Q: The target is a Sigma-70 family RNA polymerase sigma factor from Actinomycetes.

Target sequence: MSPEDDQAFERLYYLWHPRVLAYVLRRVRVDQAADIVEEVFLIAWRRRAAVPAEALPWLLVTARNLVSEELRRHRRRDALAQALALSERNDTTPGADVIAIERLTVLEALSELSEKDREALIMTVWDGLTAAEAARVVGCSSTAFAVRLHRARRRLAAALDGSSRQGRVIGPERSAAGTPSSPSEVLE

Starting minibinder: MRRRRRRSRRSRRRRRRRISLLEFLFSDAFYDYILMLSSGPPDPAAALAFFLRRMERAVEFVRSVF

This is the structural model for those sequences.
């Protein structure tokens, strides 16, 4: 082990830590995220000779494997809700009720998508991956991923169209909550 | 002008949906950025760069959906 290897790994850690942390935070609880991120980089250190020059997809495959193990230990439904940060964003700011209804509309539309379509959107929009990077993480061709991404966008647009017409809330318990005024479009 | 009024309502609804999706993505990106900063990232400048990239990606994404 040479000092040059230590310095190269330190630069890799500093460069990619925010991206790996963001990926993990979206998929597990905050109190689990730091341990998973540390494990990703411990594995990368132990296998540093095998880490390719394009390190980010390799790091995210490693993170994906550790996240999958964590989700098996815990309920998957909770992880999705946490990843999209639904309930922690209820604020007493003026207009918060309107923002909460609009957020629920988007989240409901996302829930109508298949897991693969939804993950494609999350990886490219939230995780900031290119289609090529995301394809490497999931293990498919760039062309196959681009097709999936296009389809996912189209399906989200259709779901948003249907959801906004009905003014949905998630679950019966939420229908009686202090729902804000309808958007002005409903009034014509 | 009935056709103009109908197109105007449809146009306002499409714009409203676009704004709602964009607001969702911006607010979510900002929340994640604040959470990331509170976790003590080793390079805060890289965290900021990622946040700004997510904002750009959100705009591109909303345009591609509508």
């Amino acid at each position: 082990m040479s000092p040059e290897d230590d310095q190269a790994f330190e630069r890799l850690y500093y460069l990619w830590h925010p991206r790996v942390l963001a990926y993990v935070l979206r998929r597990v609880r905050v109190d689990q995220a730091a341990d998973i991120v540390e494990e990703v980089f411990l594995i990368a250190w132990r296998r540093r000779a095998a880490v390719p020059a394009e390190a980010l997809p390799w790091l995210l495959v490693t993170a994906r494997n550790l996240v999958s193990e964590e989700l098996r230990r815990h309920r998957r439904r909770d992880a999705l809700a946490q990843a999209l940060a639904l309930s922690e964003r209820n604020d007493t700011t003026p207009g918060a009720d309107v923002i909460a209804i609009e957020r629920l509309t988007v989240l409901e539309a996302l829930s109508e998508l298949s897991e693969k379509d939804r993950e494609a959107l999350i990886m490219t929009v939230w995780d900031g991956l290119t289609a090529a990077e995301a394809a490497r993480v999931v293990g498919c061709s760039s062309t196959a991923f681009a097709v999936r991404l296009h389809r996912a966008r189209r399906r989200l647009a259709a779901a948003l169209d249907g959801s906004s017409r009905q003014g949905r809330v998630i679950g019966p318990e939420r229908s009686a909550a202090g729902t804000p005024s309808s958007p002005s479009e409903v009034l014509e | 002008m009935r056709r103009r009024r109908r197109r105007s309502r449809r146009s306002r609804r499409r714009r409203r949906r676009r704004i709602s999706l964009l607001e969702f993505l911006f607010s979510d990106a900002f929340y994640d950025y604040i959470l990331m900063l509170s976790s003590g990232p080793p390079d805060p400048a890289a965290a900021l760069a990622f946040f700004l990239r997510r904002m750009e990606r959100a705009v591109e994404f909303v345009r591609s959906v509508f």

All structures and binding outcomes here are computed; none comes from a measurement.

What does the first trial, A46W in the binder's second helix, do?

A: Predicted affinity decreases sharply. A46 only grazes target Y14, L15 and P18, and with tryptophan there is no reliable bound model. The large ring probably has no room. The starting binder remains the best design so far.

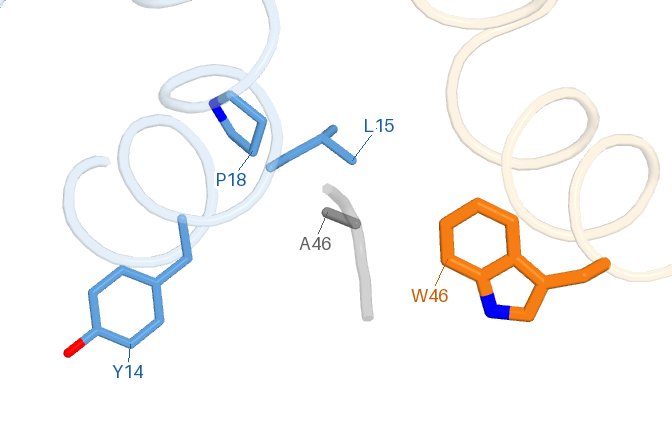
A46W overlaid on the earlier pose near target Y14, L15 and P18, with the old side chain gray, the new one orange and target residues blue. Each close-up shows one of several predicted models, with close polar atoms joined by dashes; the text follows the consensus of the predictions, so the two can differ.

Q: What about R17G with A46S?

A: The pair ranks far worse, and its placement is uncertain. R17, in the first helix, lies against target L160 and forms a salt bridge with target D161. Glycine can do neither and tends to loosen helices, though the polar serine at 46 may share the blame.

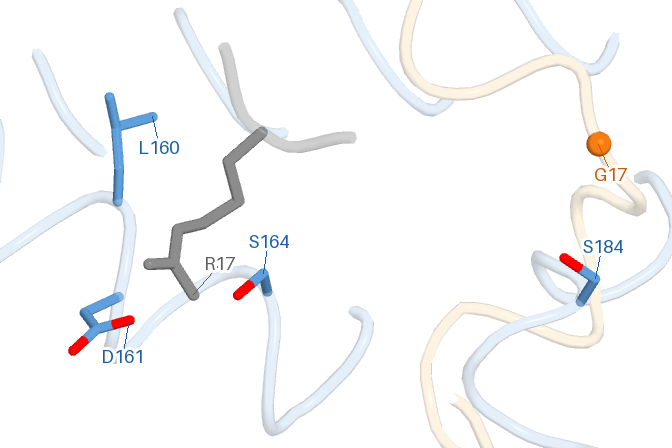
R17G overlaid on the earlier pose near target L160, D161 and S164.

Q: And R9M, R54G and F61Y together?

A: Computed binding goes down steeply, with no dependable pose. R9 has no consistent partner, but R54 rests on target W126 and hydrogen-bonds to its backbone, which a glycine side chain cannot reproduce. F61 sits among target L121, V125, R153 and L156, where a hydroxyl may be hard to bury.

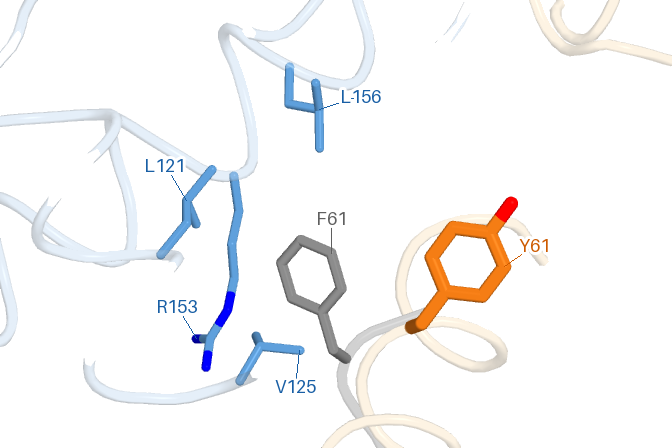
F61Y overlaid on the earlier pose among target L121, V125, R153 and L156.

Q: How do L25F, P42E and F61L fare?

A: They are strongly disfavored by the calculation, which cannot place the binder confidently. Binder L25 meets target V125 and W126, and the loop residue P42 meets target Y13, Y14 and H17. Enlarging the first, charging the second or removing the ring at 61 could each spoil the fit.

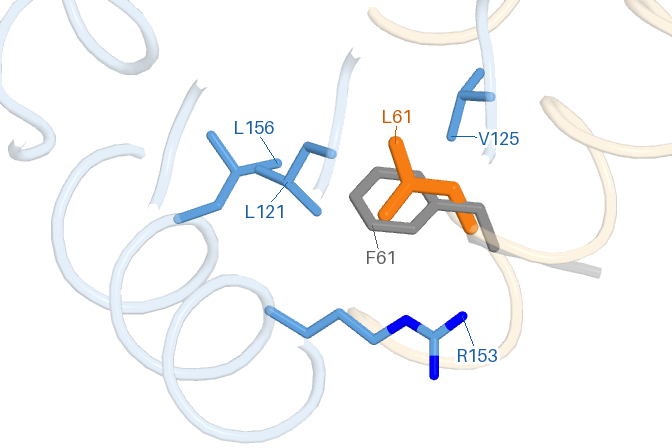
F61L with target L121, V125, R153 and L156.

Q: What happens with F24D and L35V?

A: Predicted affinity decreases greatly and the pose becomes unreliable. F24 covers target R103, V106, L107 and W126, a largely greasy surface that should suit aspartate poorly. L35 touches target L25, which the shorter valine might not reach.

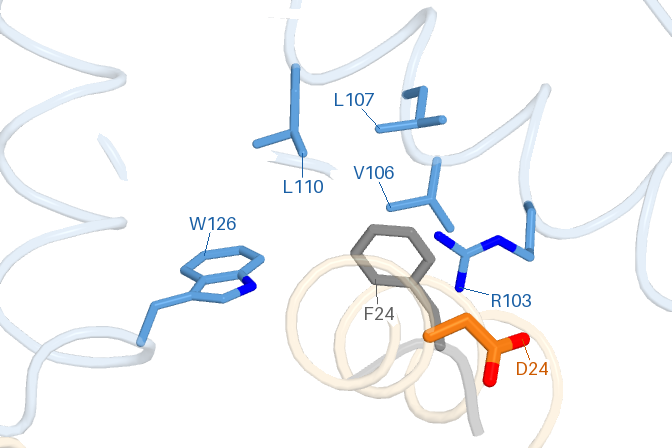
F24D overlaid on the earlier pose near target R103, V106, L107 and W126.

Q: What does M36Y with A58M give?

A: It ranks much worse, without a trustworthy complex. M36 lies against target P18 and A22, while A58 just brushes target V125. Both replacements add bulk, so crowding at either site is plausible.

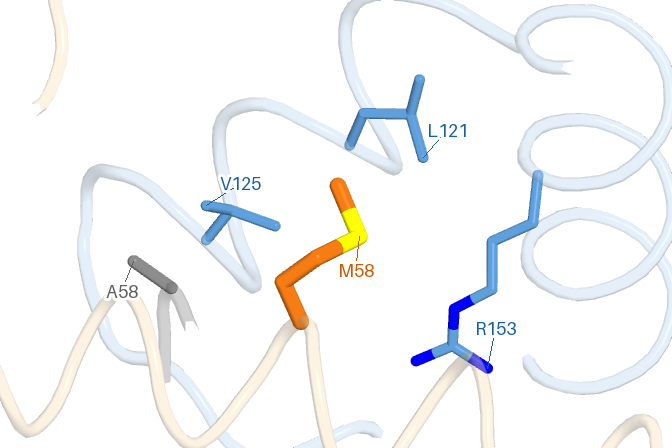
A58M overlaid on the earlier pose near target L121, V125 and R153.

Q: And R16K, R53Q and A58S?

A: This set is predicted to be neutral and is not kept. Neither residue at 16 holds a target contact, and serine at 58 brushes target V125 as alanine does. Q53 removes a positive charge near target R19 but gives up a hydrogen bond to the target G128 backbone, so those effects may cancel. Binder F24 also picks up target L110.

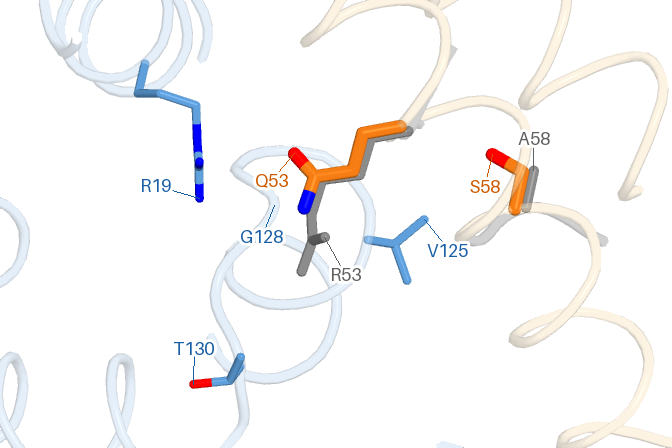
R53Q and A58S with target R19, V125 and G128.

Q: What does M36A do alone?

A: Computed binding goes down sharply, and no convincing pose remains. Alanine probably cannot fill the space methionine occupies against target P18 and A22. As a lone substitution, it shows that this side chain matters to the prediction.

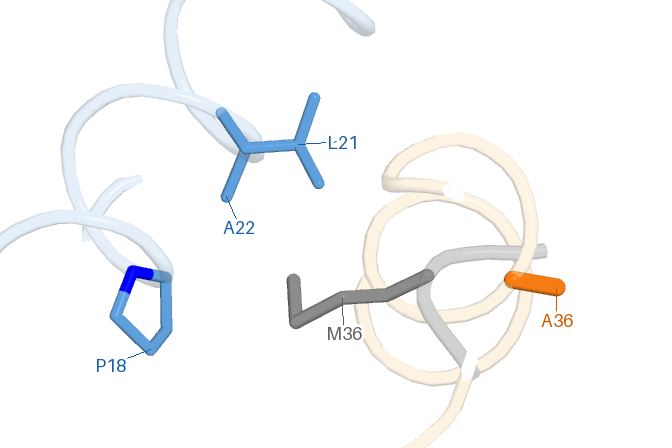
M36A overlaid on the earlier pose near target P18, L21 and A22.

Q: How about A46L with V65T?

A: The variant ranks worse, with an uncertain pose. Leucine may crowd the spot beside target L15 and P18. Threonine keeps the shape of V65 but brings a hydroxyl to its contact with target R153 and A157.

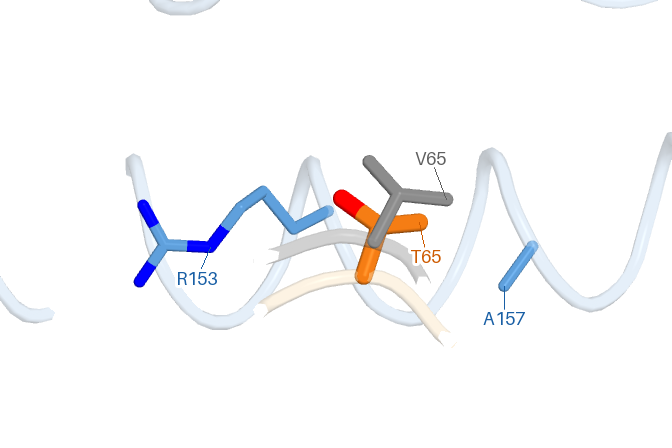
V65T with target R153 and A157.

Q: What comes of L25K, L35A and F50Y?

A: They are predicted to be highly deleterious, leaving the complex poorly defined. K25 would put a charge against target V125 and W126, and A35 shortens the side chain that meets target L25. Y50 adds a hydroxyl to the ring lying on target R19, A22 and D127. Their effects cannot be separated.

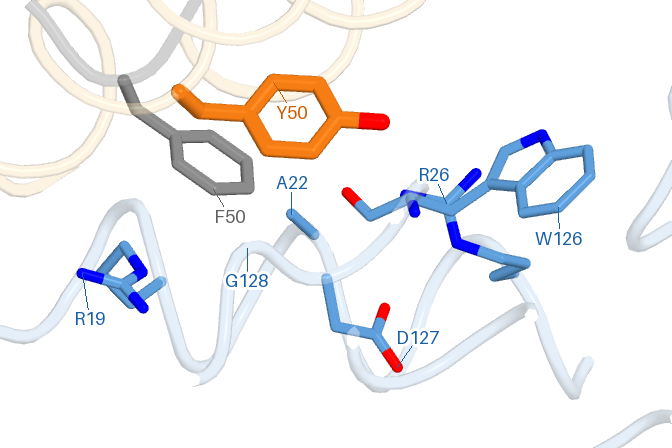
F50Y overlaid on the earlier pose near target R19, A22 and D127.

Q: And A46L paired with R53A?

A: Predicted affinity decreases steeply, with no reliable placement. Leucine again adds bulk near target P18, and alanine cannot make the R53 hydrogen bond to target G128. Since that bond also disappears in the neutral R53Q variant, suspicion leans toward L46.

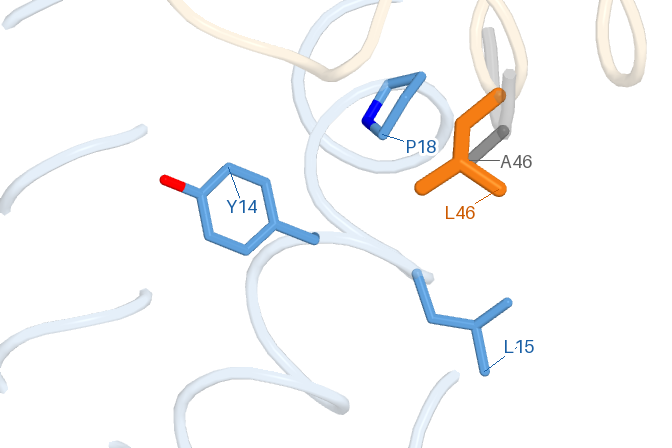
A46L with target Y14, L15 and P18.

Q: What does M36L do?

A: Computed binding goes up sharply, making this the best design so far. Leucine keeps methionine's contacts with target P18 and A22 and adds target L21. Its branched, less flexible side chain seems to fill this nonpolar patch better than methionine, while alanine appears too small.

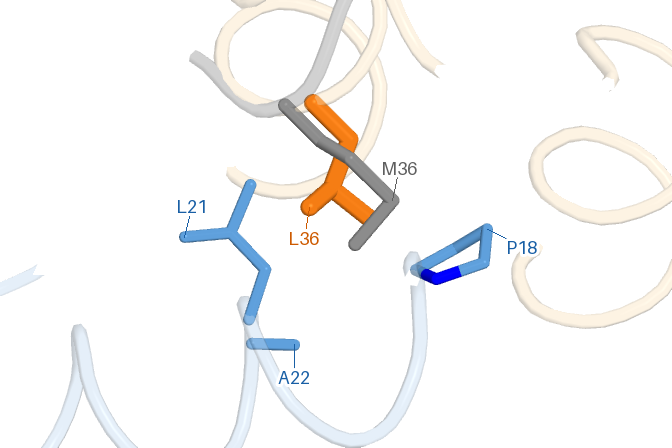
M36L with target P18, L21 and A22.

Q: On that new background, what about M1D and A46D?

A: The pair is heavily disfavored by the calculation, and the pose is no longer dependable. M1 has no lasting target contact, whereas A46 now sits against target L15 and P18. Burying a charge there is the likelier cause.

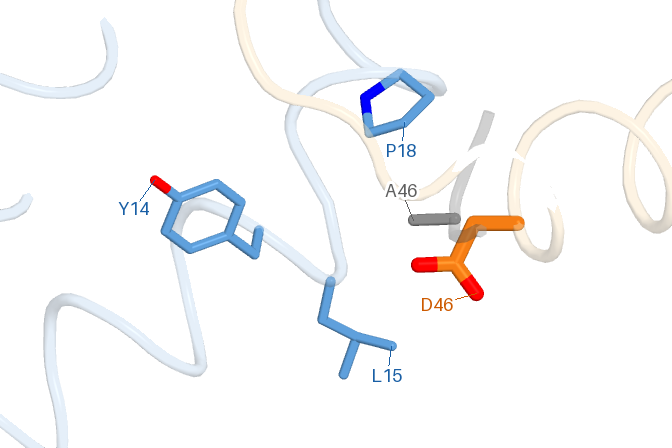
A46D with target Y14, L15 and P18.

Q: How do D28T and Y31Q fare?

A: They rank better, and both are carried forward. T28 keeps the hydrogen bond to target W126 but loses aspartate's salt bridges with target R89 and R103. Y31 leans on target R89, while Q31 instead touches and hydrogen-bonds to target N90. That new bond may help, but the contacts do not fully explain the gain.

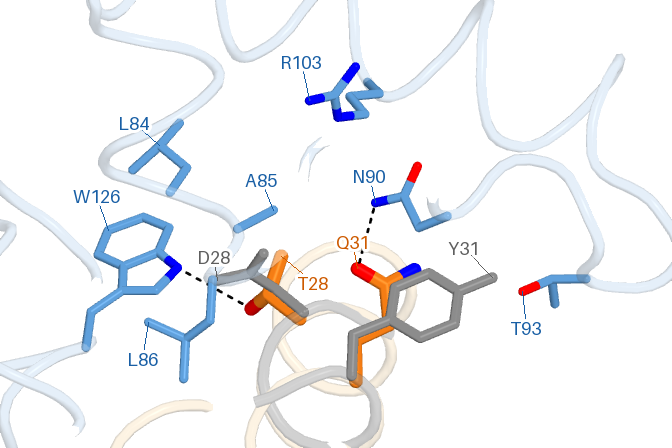
D28T and Y31Q with target N90, R103 and W126.

Q: What about L35R, A47N and F61I?

A: Computed binding goes down a long way, with no credible pose. L35 only skims target L25 at this stage, and arginine adds a charge there. Asparagine makes the A47 contact with target P18 polar, and isoleucine may fit the F61 site around target L121 and L156 poorly. Any of these could be responsible.

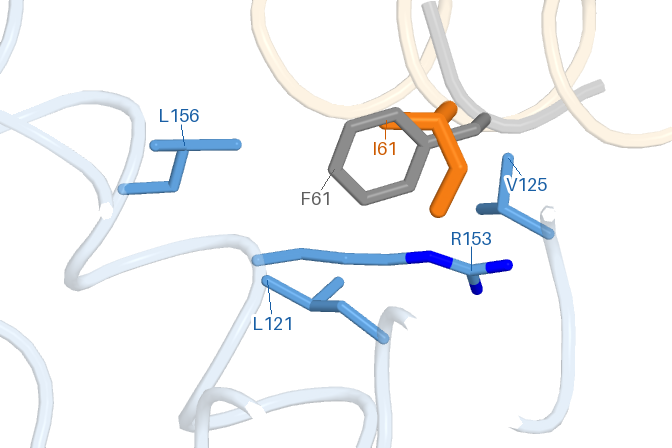
F61I with target L121, V125, R153 and L156.

Q: And E23R, S39L and P41V?

A: Predicted affinity increases, and all three join the best design so far. R23 turns a like-charge encounter with target E102 into a salt bridge. S39 hardly reaches target L21, whereas leucine nestles against target L21 and L25. In the loop, V41 meets target P18, where proline has no steady contact. Each looks helpful, though none is tested alone.

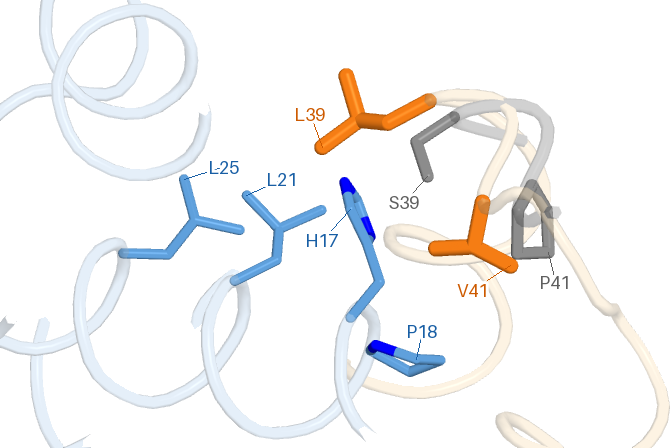
S39L and P41V with target P18, L21 and L25.

Q: What do L39R, A47P and F66L do?

A: The variant ranks far worse. R39 keeps target L21 but loses target L25. P47 still touches target P18, yet proline may distort the second helix, and L66 loses phenylalanine's faint contact with target L160. Binder L36 gains target P18, but binder L21 loses target V106 and binder A46 loses target L15, suggesting a wider shift.

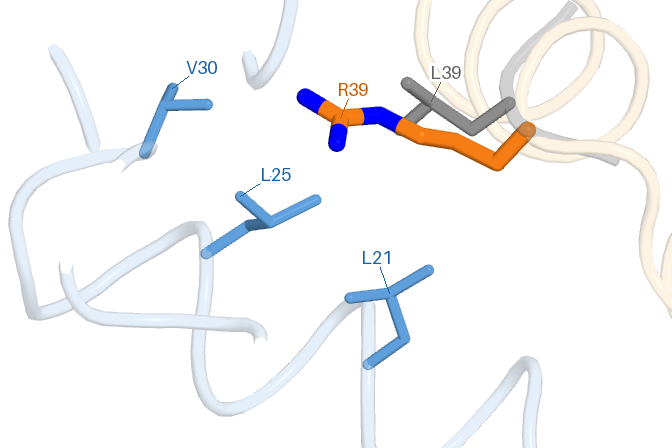
L39R with target L21, L25 and V30.

Q: And R3I, D32F and F66A?

A: They are predicted to be strongly deleterious, with no well-defined complex. R3 has no regular partner and F66 only grazes target L160. D32 touches target L86 and forms a salt bridge with target R26, so losing its charge is the most obvious suspect.

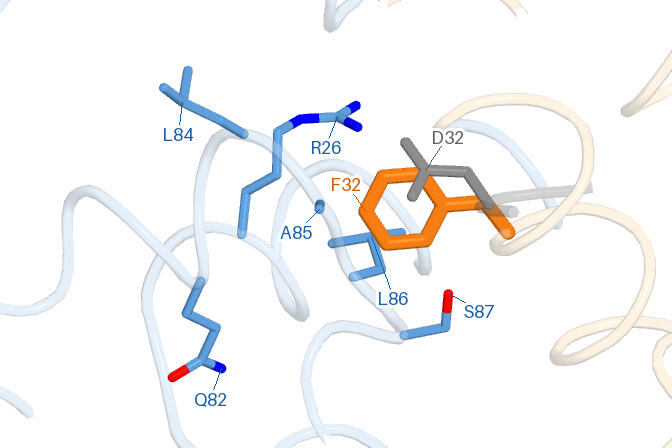
D32F overlaid on the earlier pose near target R26, L86 and S87.

Q: Which design is best overall?

A: It carries E23R, D28T, Y31Q, M36L, S39L and P41V. It ranks far better than the start and has a confidently predicted interface, although Q31 shows no steady contact in this final model.

Final sequence: MRRRRRRSRRSRRRRRRRISLLRFLFSTAFQDYILLLSLGVPDPAAALAFFLRRMERAVEFVRSVF

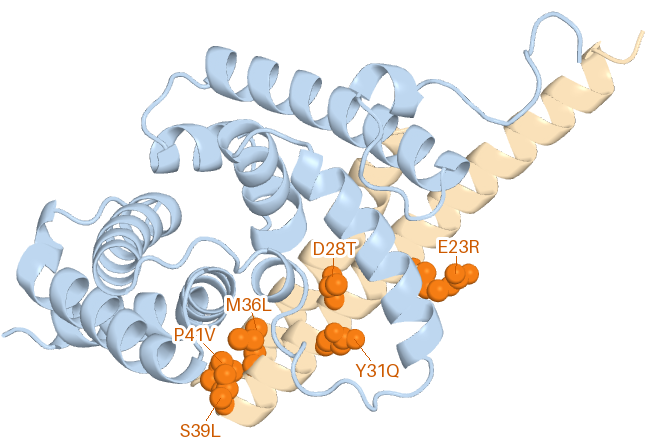
The final complex, with the target pale blue, the binder pale orange and the changed side chains as orange spheres.

Q: What does this target want from a binder?

A: The predictions favor well-fitted nonpolar side chains against target P18, L21, A22 and L25. Leucine at binder 36 has the clearest support, joined by binder L39 and V41, with small alanines at 46 and 47 and P42 against target Y13, Y14 and H17.

Elsewhere, the favored designs keep binder F24 and L25 around target V106, V125 and W126, binder F50 over target R19 and A22, and binder F61 against target L121 and L156. Their polar contacts pair binder R23 with target E102, binder D32 with target R26, and binder T28 and R54 with target W126.

The calculations argue against bulk or charge at binder 46, shrinking 36 to alanine, charging the nonpolar contacts, and replacing F61. Most of those warnings rest on combined substitutions, so only A46W and M36A are individually shown to lower predicted affinity.